Minibinder design review: a DUF3168 domain-containing protein

The target is a DUF3168 domain-containing protein from the FCB group.

Target sequence: MTALEKFQAERSRISEALNLAGVAETLYNKDNIPKNLPCAILILDSETGKHGTSRQYVDTDIAWTVFLIVNAHNVTDPDSELYTLKEKFRSYYQKLMNRDLPSIEFYTSRVDGTRLVRIAKIDLLKSGTGAGS

Starting binder: SPSRRELADLTRRALAEARRLGGEDAEIIAEIFEAFLKRLASDPGVDLDALWDLFQAAREQLRKEIREAQQ

Computed backbone of the complex, before any changes:
């Protein structure tokens, strides 16, 4: 499996897990305007590896960021909707990837300059320490 | 990699196992398998390789929970 094939496979698995959890679409660019909410934006964040000074071959981990986005315009309780979606994704991700979600930030924003949304920013970075997992 | 029909058949059997086991963790796994079946029925363009990988992970998790329940 090439590094590109690994990237494509990981992105597809995360995108499908998001779909199973109930997002209407997954986008791969922060600047894309979602057609349907709730949506996810899935972003390549970083890549880290184990480097030996004399090694010809390096194994790497790809880190991803997910933005879960729900409508907040004229919605009585958008935080409840967002938290419900986040918990569904967290529970599915835990069963499918055998990992917890290490950090989640919530904030308000606007899409396309007009629609008020609530966002959960989720780092899918695997902790390499083990001690804090 | 199985065909769409084969994956659906495997998922139905795994769903029945999850429902028989019961409990909070098995209910989450059953929900995942229900979502698999819905995804397979509704989207002819779904990435079957990605779904197969996710199915194997969910089934392994279910098998682990069955083993723990039998101890």
């Amino acid at each position: 499996m090439t590094a590109l094939e690994k990237f494509q496979a990981e992105r597809s698995r995360i995108s499908e897990a998001l779909n199973l959890a109930g997002v209407a679409e997954t986008l791969y660019n922060k600047d894309n305007i979602p057609k349907n909410l709730p949506c996810a934006i899935l972003i390549l964040d970083s890549e880290t590896g184990k480097h030996g000074t004399s090694r010809q071959y390096v194994d790497t981990d790809i880190a991803w960021t997910v933005f879960l986005i729900v409508n907040a315009h004229n919605v009585t309780d958008p935080d409840s909707e967002l938290y419900t979606l986040k918990e569904k994704f967290r529970s599915y991700y835990q069963k499918l990837m055998n990992r917890d979600l290490p950090s989640i930030e919530f904030y308000t924003s606007r899409v396309d300059g007009t629609r008020l949304v609530r966002i959960a920013k989720i780092d899918l970075l695997k902790s390499g320490t083990g001690a804090g997992s | 990699s199985p065909s769409r029909r084969e994956l659906a058949d495997l998922t139905r059997r795994a769903l029945a196992e999850a429902r028989r086991l019961g409990g909070e963790d098995a209910e989450i796994i059953a929900e995942i398998f229900e979502a698999f079946l819905k995804r397979l029925a509704s989207d002819p363009g779904v990435d079957l390789d990605a779904l197969w990988d996710l199915f194997q992970a969910a089934r392994e998790q279910l098998r682990k929970e069955i083993r723990e329940a039998q101890q």

Every structure and binding outcome here comes from prediction, and none has been measured.

Trial 1 makes two mutations in the binder's third helix, L54→F and Q61→K, and computed binding goes down sharply. In the starting design, L54 rests against the target's R13, E16, A17 and L96, while Q61 lies along the target's K95. The variant cannot be placed reliably, so its contacts are unknown. A rigid ring may crowd the site, or the new lysine may repel K95, and the pairing leaves both possibilities open.

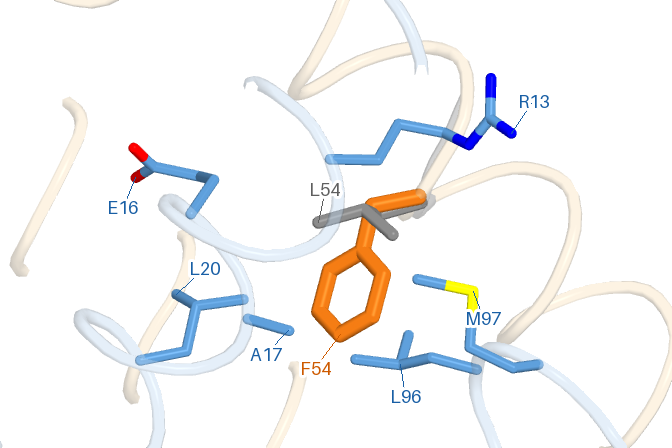
L54→F near target R13, E16, A17 and L96, laid onto the earlier pose, with the old side chain gray, the new one orange and target residues blue. The close-ups each come from a single predicted structure, whose polar contacts are dashed; the text follows the consensus of the predictions, so the two can differ.

Trial 2 tries A35→G in the second helix, and the design ranks far worse. The alanine's methyl group touches target L20, a contact glycine cannot keep. The binder's F36 also leaves L20 and its D47 loses a hydrogen bond to target S12, although I32 moves up to L20. Glycine probably costs helix stability as well as a small hydrophobic contact.

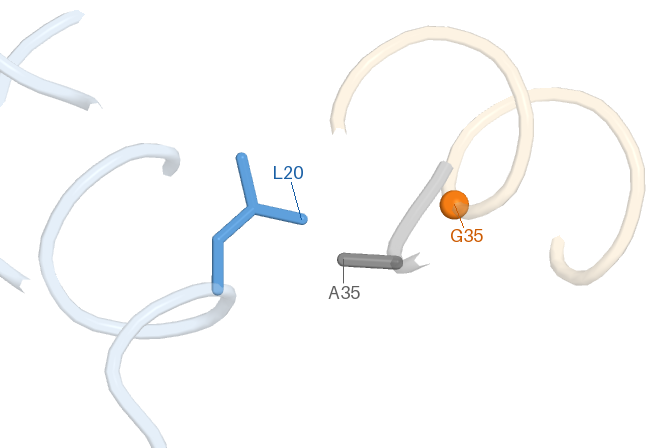
A35→G beside target L20.

With L51→K and A57→S, both in the third helix, computed binding drops steeply in trial 3. The new contacts look attractive: K51 forms a salt bridge with target E16, which leucine only leaned against, and S57 hydrogen-bonds to the backbone of target L96, replacing alanine's nonpolar contact. Meanwhile, the binder's A35 and F36 come away from target L20. The polar gains may not repay the lost hydrophobic packing, though neither mutation can be blamed alone.

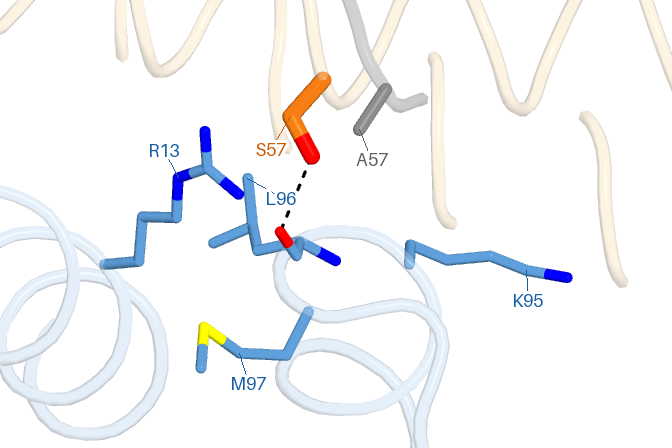
A57→S with target R13, K95, L96 and M97.

Trial 4 combines V46→Q, in the loop before the third helix, with L51→I, and it ranks worse. V46 only grazes target E16 and L51 sits against it, but neither replacement keeps a consistent hold on the target. A35 and F36 again part from target L20. Isoleucine has leucine's size but branches closer to the backbone, so a change of shape may contribute.

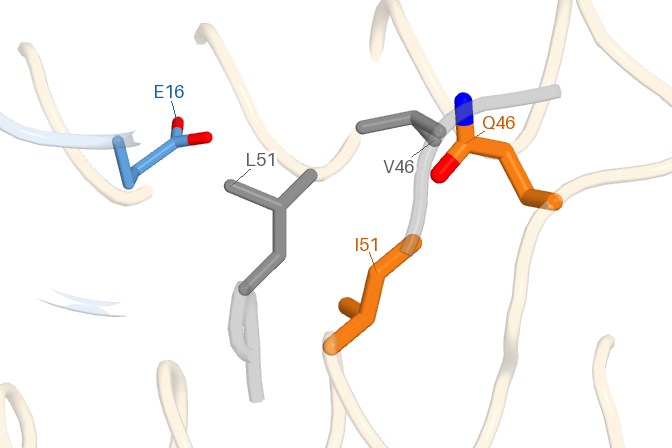
L51→I and V46→Q near target E16.

In trial 5, I28→Q in the second helix sends computed binding far down. I28 lies against target S91 and K95, and with glutamine there the prediction finds no dependable arrangement for the complex. Lysine has a long hydrocarbon stem beneath its charged tip, and a polar amide is probably a poorer partner for it than isoleucine.

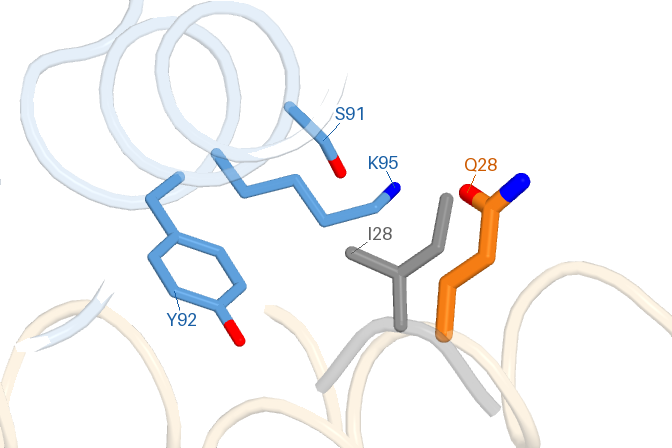
I28→Q facing target S91, Y92 and K95.

Trial 6 introduces A57→V and K64→R in the third helix, and the design ranks better. Valine keeps alanine's contact with target L96 and extends to M97, while neither residue at 64 engages the target consistently. The binder's F36 now reaches L96 too, and its Q61 hydrogen-bonds to the backbone of target Q94 and K95. Fuller hydrophobic packing at 57 is a plausible cause, but it is not tested apart from R64. Both mutations go forward as the current lead.

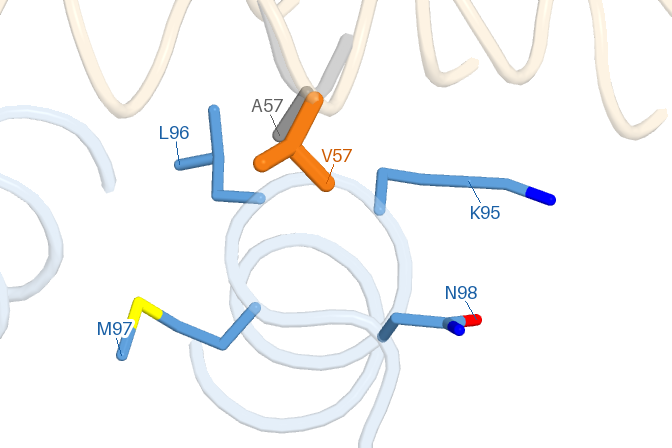
A57→V with target K95, L96, M97 and N98.

R39→F in the second helix and A50→G in the third make up trial 7, which ranks far worse than the current lead. R39 forms a salt bridge with target E16 and a hydrogen bond to N19, and A50 nestles against target S12, R13 and E16. No trustworthy complex emerges for the variant. Phenylalanine cannot supply the charge and glycine gives up a side chain while loosening the helix, so either could be responsible.

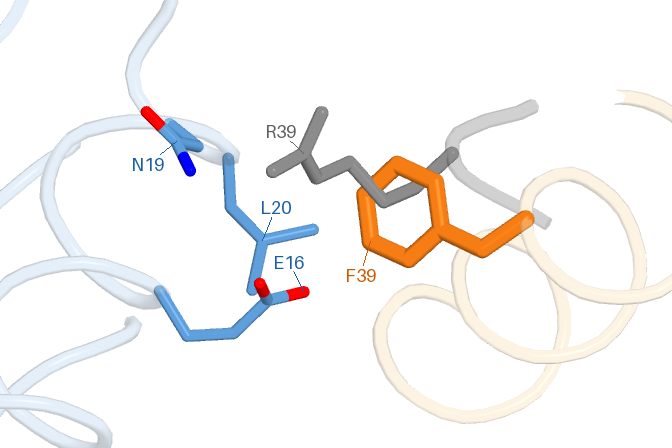
R39→F near target E16, N19 and L20.

Trial 8 changes only D25→H, early in the second helix, and computed binding goes down by a large margin. Aspartate forms a salt bridge with target K95. Histidine still touches that lysine and hydrogen-bonds to it, but has no negative charge, and the binder's Q61 loses its bonds to the target backbone nearby. The result suggests that a neutral hydrogen bond is a poor substitute for this charge pair.

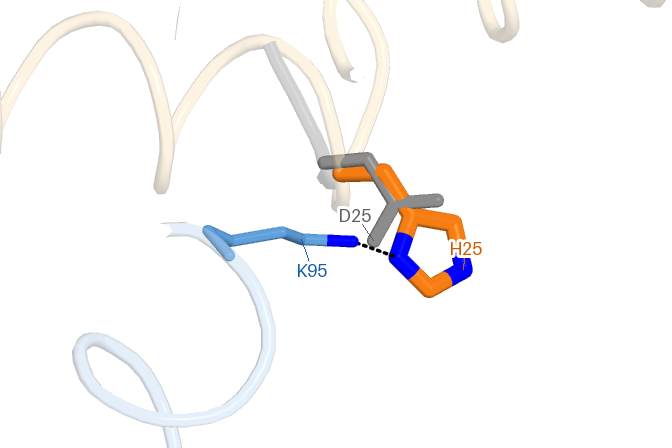
D25→H beside target K95.

L54→I, in trial 9, also ranks far worse. Leucine spans target R13, E16, A17, L96 and M97, whereas isoleucine gives up A17 and M97 and picks up S12. The binder's F36 lets go of target L20 and L96, and I32 trades K95 for L20. A new salt bridge from binder E65 to target K95 does not rescue the design. Since the two side chains are equally large and similarly hydrophobic, shape is the likely problem.

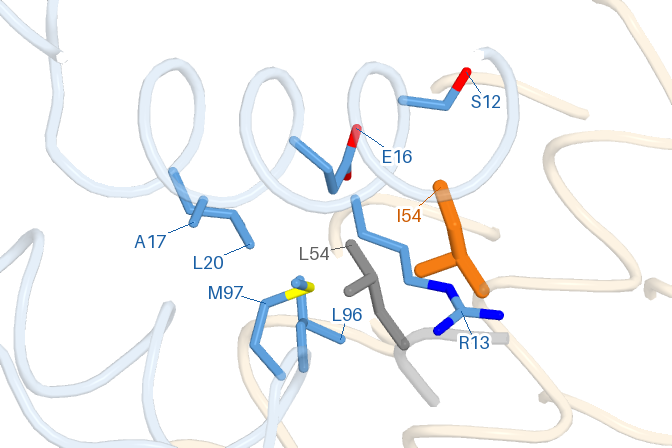
L54→I among target S12, R13, E16, A17, L20, L96 and M97.

Trial 10 shrinks two residues of the second helix with I32→V and F36→I, and computed binding falls heavily. Valine retains target L96 but loses isoleucine's contacts with Y92 and K95. I36 no longer settles against the target, where phenylalanine meets L20 and L96. The binder shifts, gaining polar links to target N98 and K95 while losing one to S12. Together, the smaller side chains appear to underfill the interface.

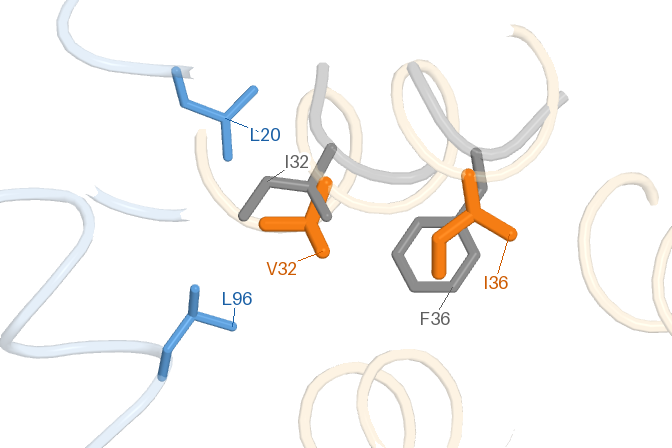
I32→V and F36→I near target L20 and L96, with the old binder laid onto the new pose.

In trial 11, Q61→A makes computed binding go up. Alanine still touches target K95 but gives up glutamine's hydrogen bonds to the backbone of Q94 and K95. The binder settles into a different position: F36 moves from target L20 and L96 to E16, V57 reaches R13, R39 leaves N19, and R64 hydrogen-bonds to N98. A small residue that favors helices may allow a better overall seating, though the contacts alone do not explain the gain. A61 joins the current lead.

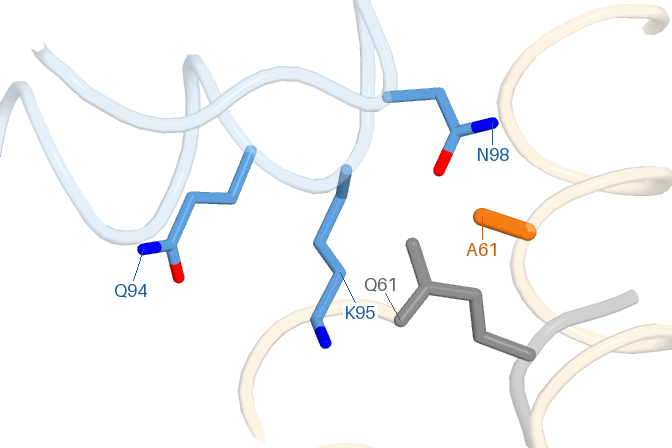
Q61→A with target Q94, K95 and N98.

Trial 12 pairs V57→T with A58→E in the third helix and ranks far worse. V57 sits against target R13 and L96, A58 just brushes L96, and the variant has no convincing docked position. Both mutations bring polar atoms toward a hydrophobic side chain, which is probably unfavorable, but their effects cannot be separated.

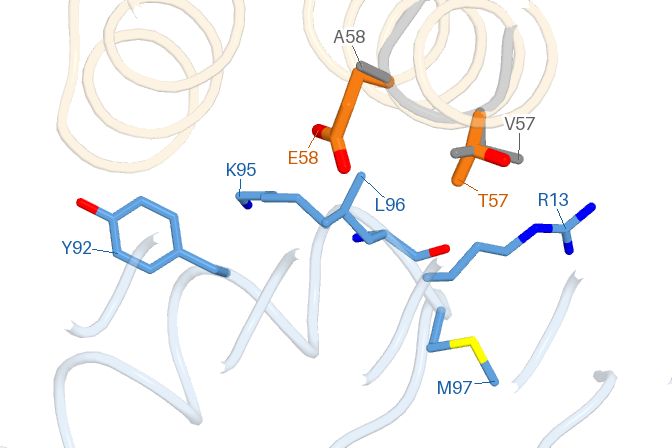
V57→T and A58→E near target R13, Y92, K95, L96 and M97, laid onto the earlier pose.

Trial 13 tests A58→F alone, and computed binding again goes far down. Alanine's marginal contact with target L96 might look like room for a larger hydrophobic group, yet the complex can no longer be modelled with confidence. With the previous trial, this suggests that position 58 has little space, whatever the chemistry of the side chain.

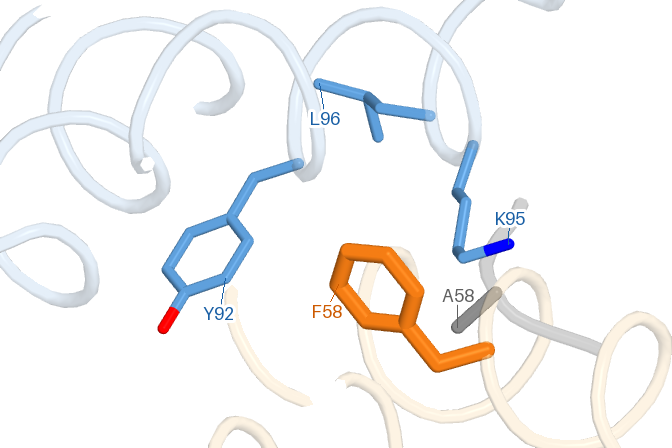
A58→F near target Y92, K95 and L96.

With L54→H, the design in trial 14 ranks better. In the current lead's shifted position, leucine contacts only target R13 and E16. Histidine keeps both, adds S12, and hydrogen-bonds to E16 and to both the side chain and backbone of S12, although the binder's I32 loses target L96. These surroundings are polar, and histidine seems to fill the space while offering bonds that leucine, isoleucine and phenylalanine cannot. Those last two were tried before the shift, so the comparison is imperfect. H54 is carried into the current lead.

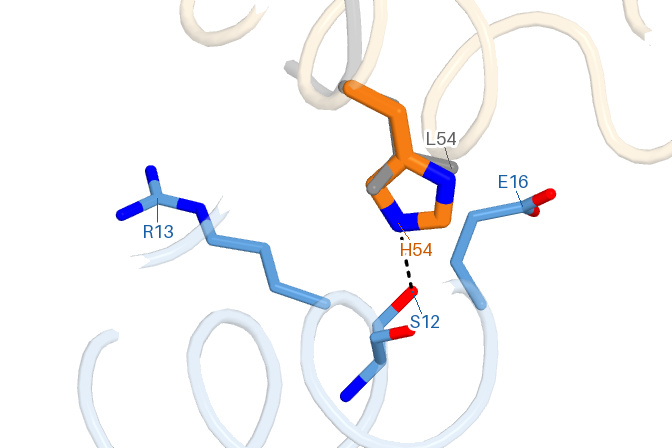
L54→H with target S12, R13 and E16.

Trial 15 makes V57→P, and computed binding goes down a long way. Proline touches the same target residues as valine, R13 and L96, but H54 loses its bond to the target's S12 backbone, I28 leaves K95 and F36 leaves E16, with some contacts gained elsewhere. Proline lacks the backbone NH that a helix needs, so it probably distorts the third helix and displaces its neighbors.

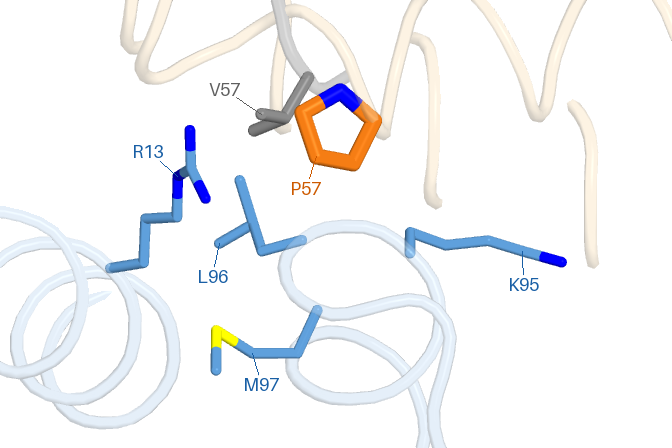
V57→P near target R13, K95, L96 and M97.

F36→W ranks about level with the current lead in trial 16. Tryptophan keeps phenylalanine's contact with target E16, adds a hydrogen bond to it and reaches L96, but the binder's H54 loses its own bond to E16. The gain and loss may cancel. A larger ring evidently fits in the model, and the lead keeps F36.

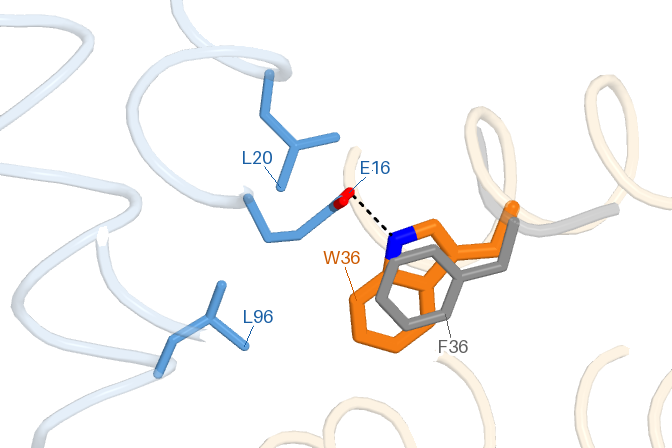
F36→W with target E16, L20 and L96.

Trial 17 joins A35→L in the second helix to E65→F in the third, and computed binding drops sharply. A35 is only lightly in touch with target L20, as is E65 with target K95, and the variant finds no credible placement. Leucine may be too bulky for the gap, or losing an acid near K95 may matter. The trial does not distinguish between them.

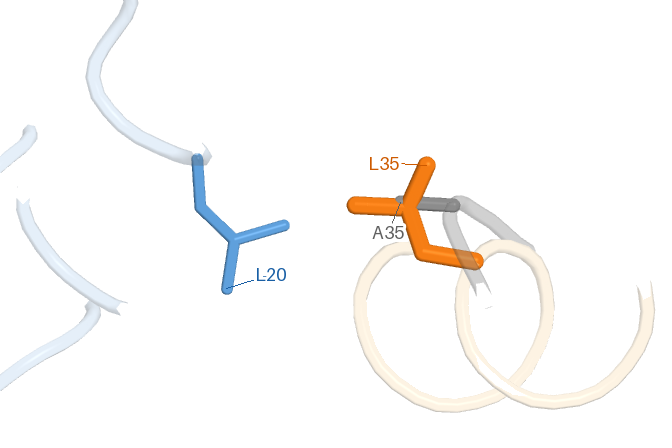
A35→L beside target L20.

In trial 18, I28→L and R39→D, both in the second helix, rank far worse. Leucine preserves isoleucine's contacts with target S91, Y92 and K95. Aspartate, however, replaces the salt bridge to target E16 with a nearby like charge, and H54 loses its bond to E16. Repulsion is the likelier cause, though L28 is never tested alone.

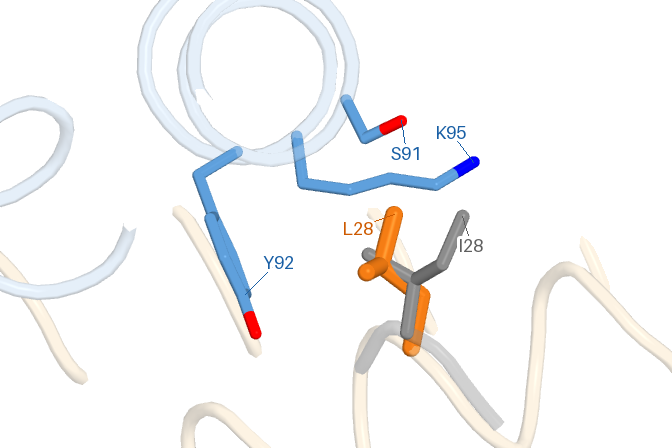
I28→L against target S91, Y92 and K95.

Trial 19 brings E17→Q in the first helix together with I32→M, and computed binding is essentially unchanged. Binder position 17 stays clear of the target with either residue. Methionine keeps isoleucine's contacts with target L20, Y92 and K95 and adds L96, suggesting that a flexible hydrophobic side chain is tolerated. Neither mutation is kept.

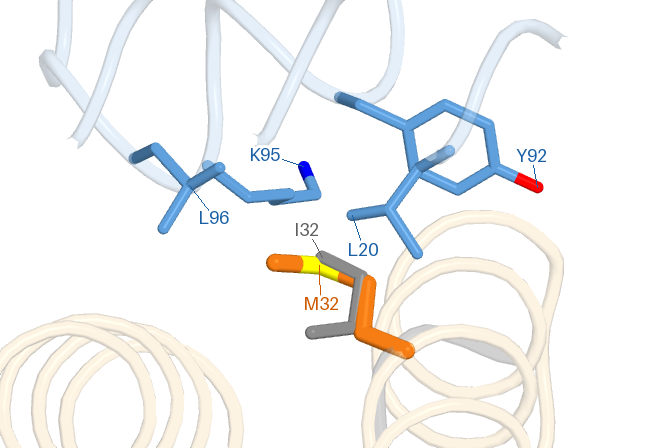
I32→M among target L20, Y92, K95 and L96.

The best design is the one from trial 14, carrying L54→H, A57→V, Q61→A and K64→R. It ranks far better than the start, and its interface is predicted with confidence.

Final binder: SPSRRELADLTRRALAEARRLGGEDAEIIAEIFEAFLKRLASDPGVDLDALWDHFQVAREALRREIREAQQ

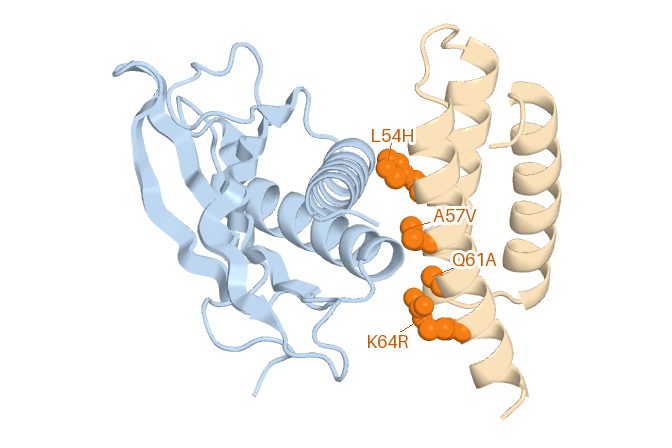
The final complex, with the target pale blue, the binder pale orange and the side chains that differ from the start as orange spheres.

The predictions favor a binder whose second and third helices combine hydrophobic packing with well-placed polar groups. Around target Y92 and K95, they favor an acid at binder position 25 for the lysine's charge and hydrophobic residues at 28, 29 and 32, with E31 hydrogen-bonding to Y92. Around target S12, R13 and E16, they favor histidine at 54, arginine at 39 and an aromatic ring at 36, with D53 pairing with R13. Valine at 57 covers target R13 and L96, and a small alanine at 61 lets the binder sit with R64 reaching target N98.

The predictions disfavor glycine or proline in the interface helices, glutamine at 28, isoleucine at 54 and loss of the charge at 25. Alanine remains the safest choice at 35 and 58. Less certainly, because these mutations came in pairs, they argue against an acid facing target E16, polar residues at 57 and shrinking 32 and 36 together. An added hydrogen bond or salt bridge often accompanies lower computed binding here, so each is best judged by what happens to the rest of the interface.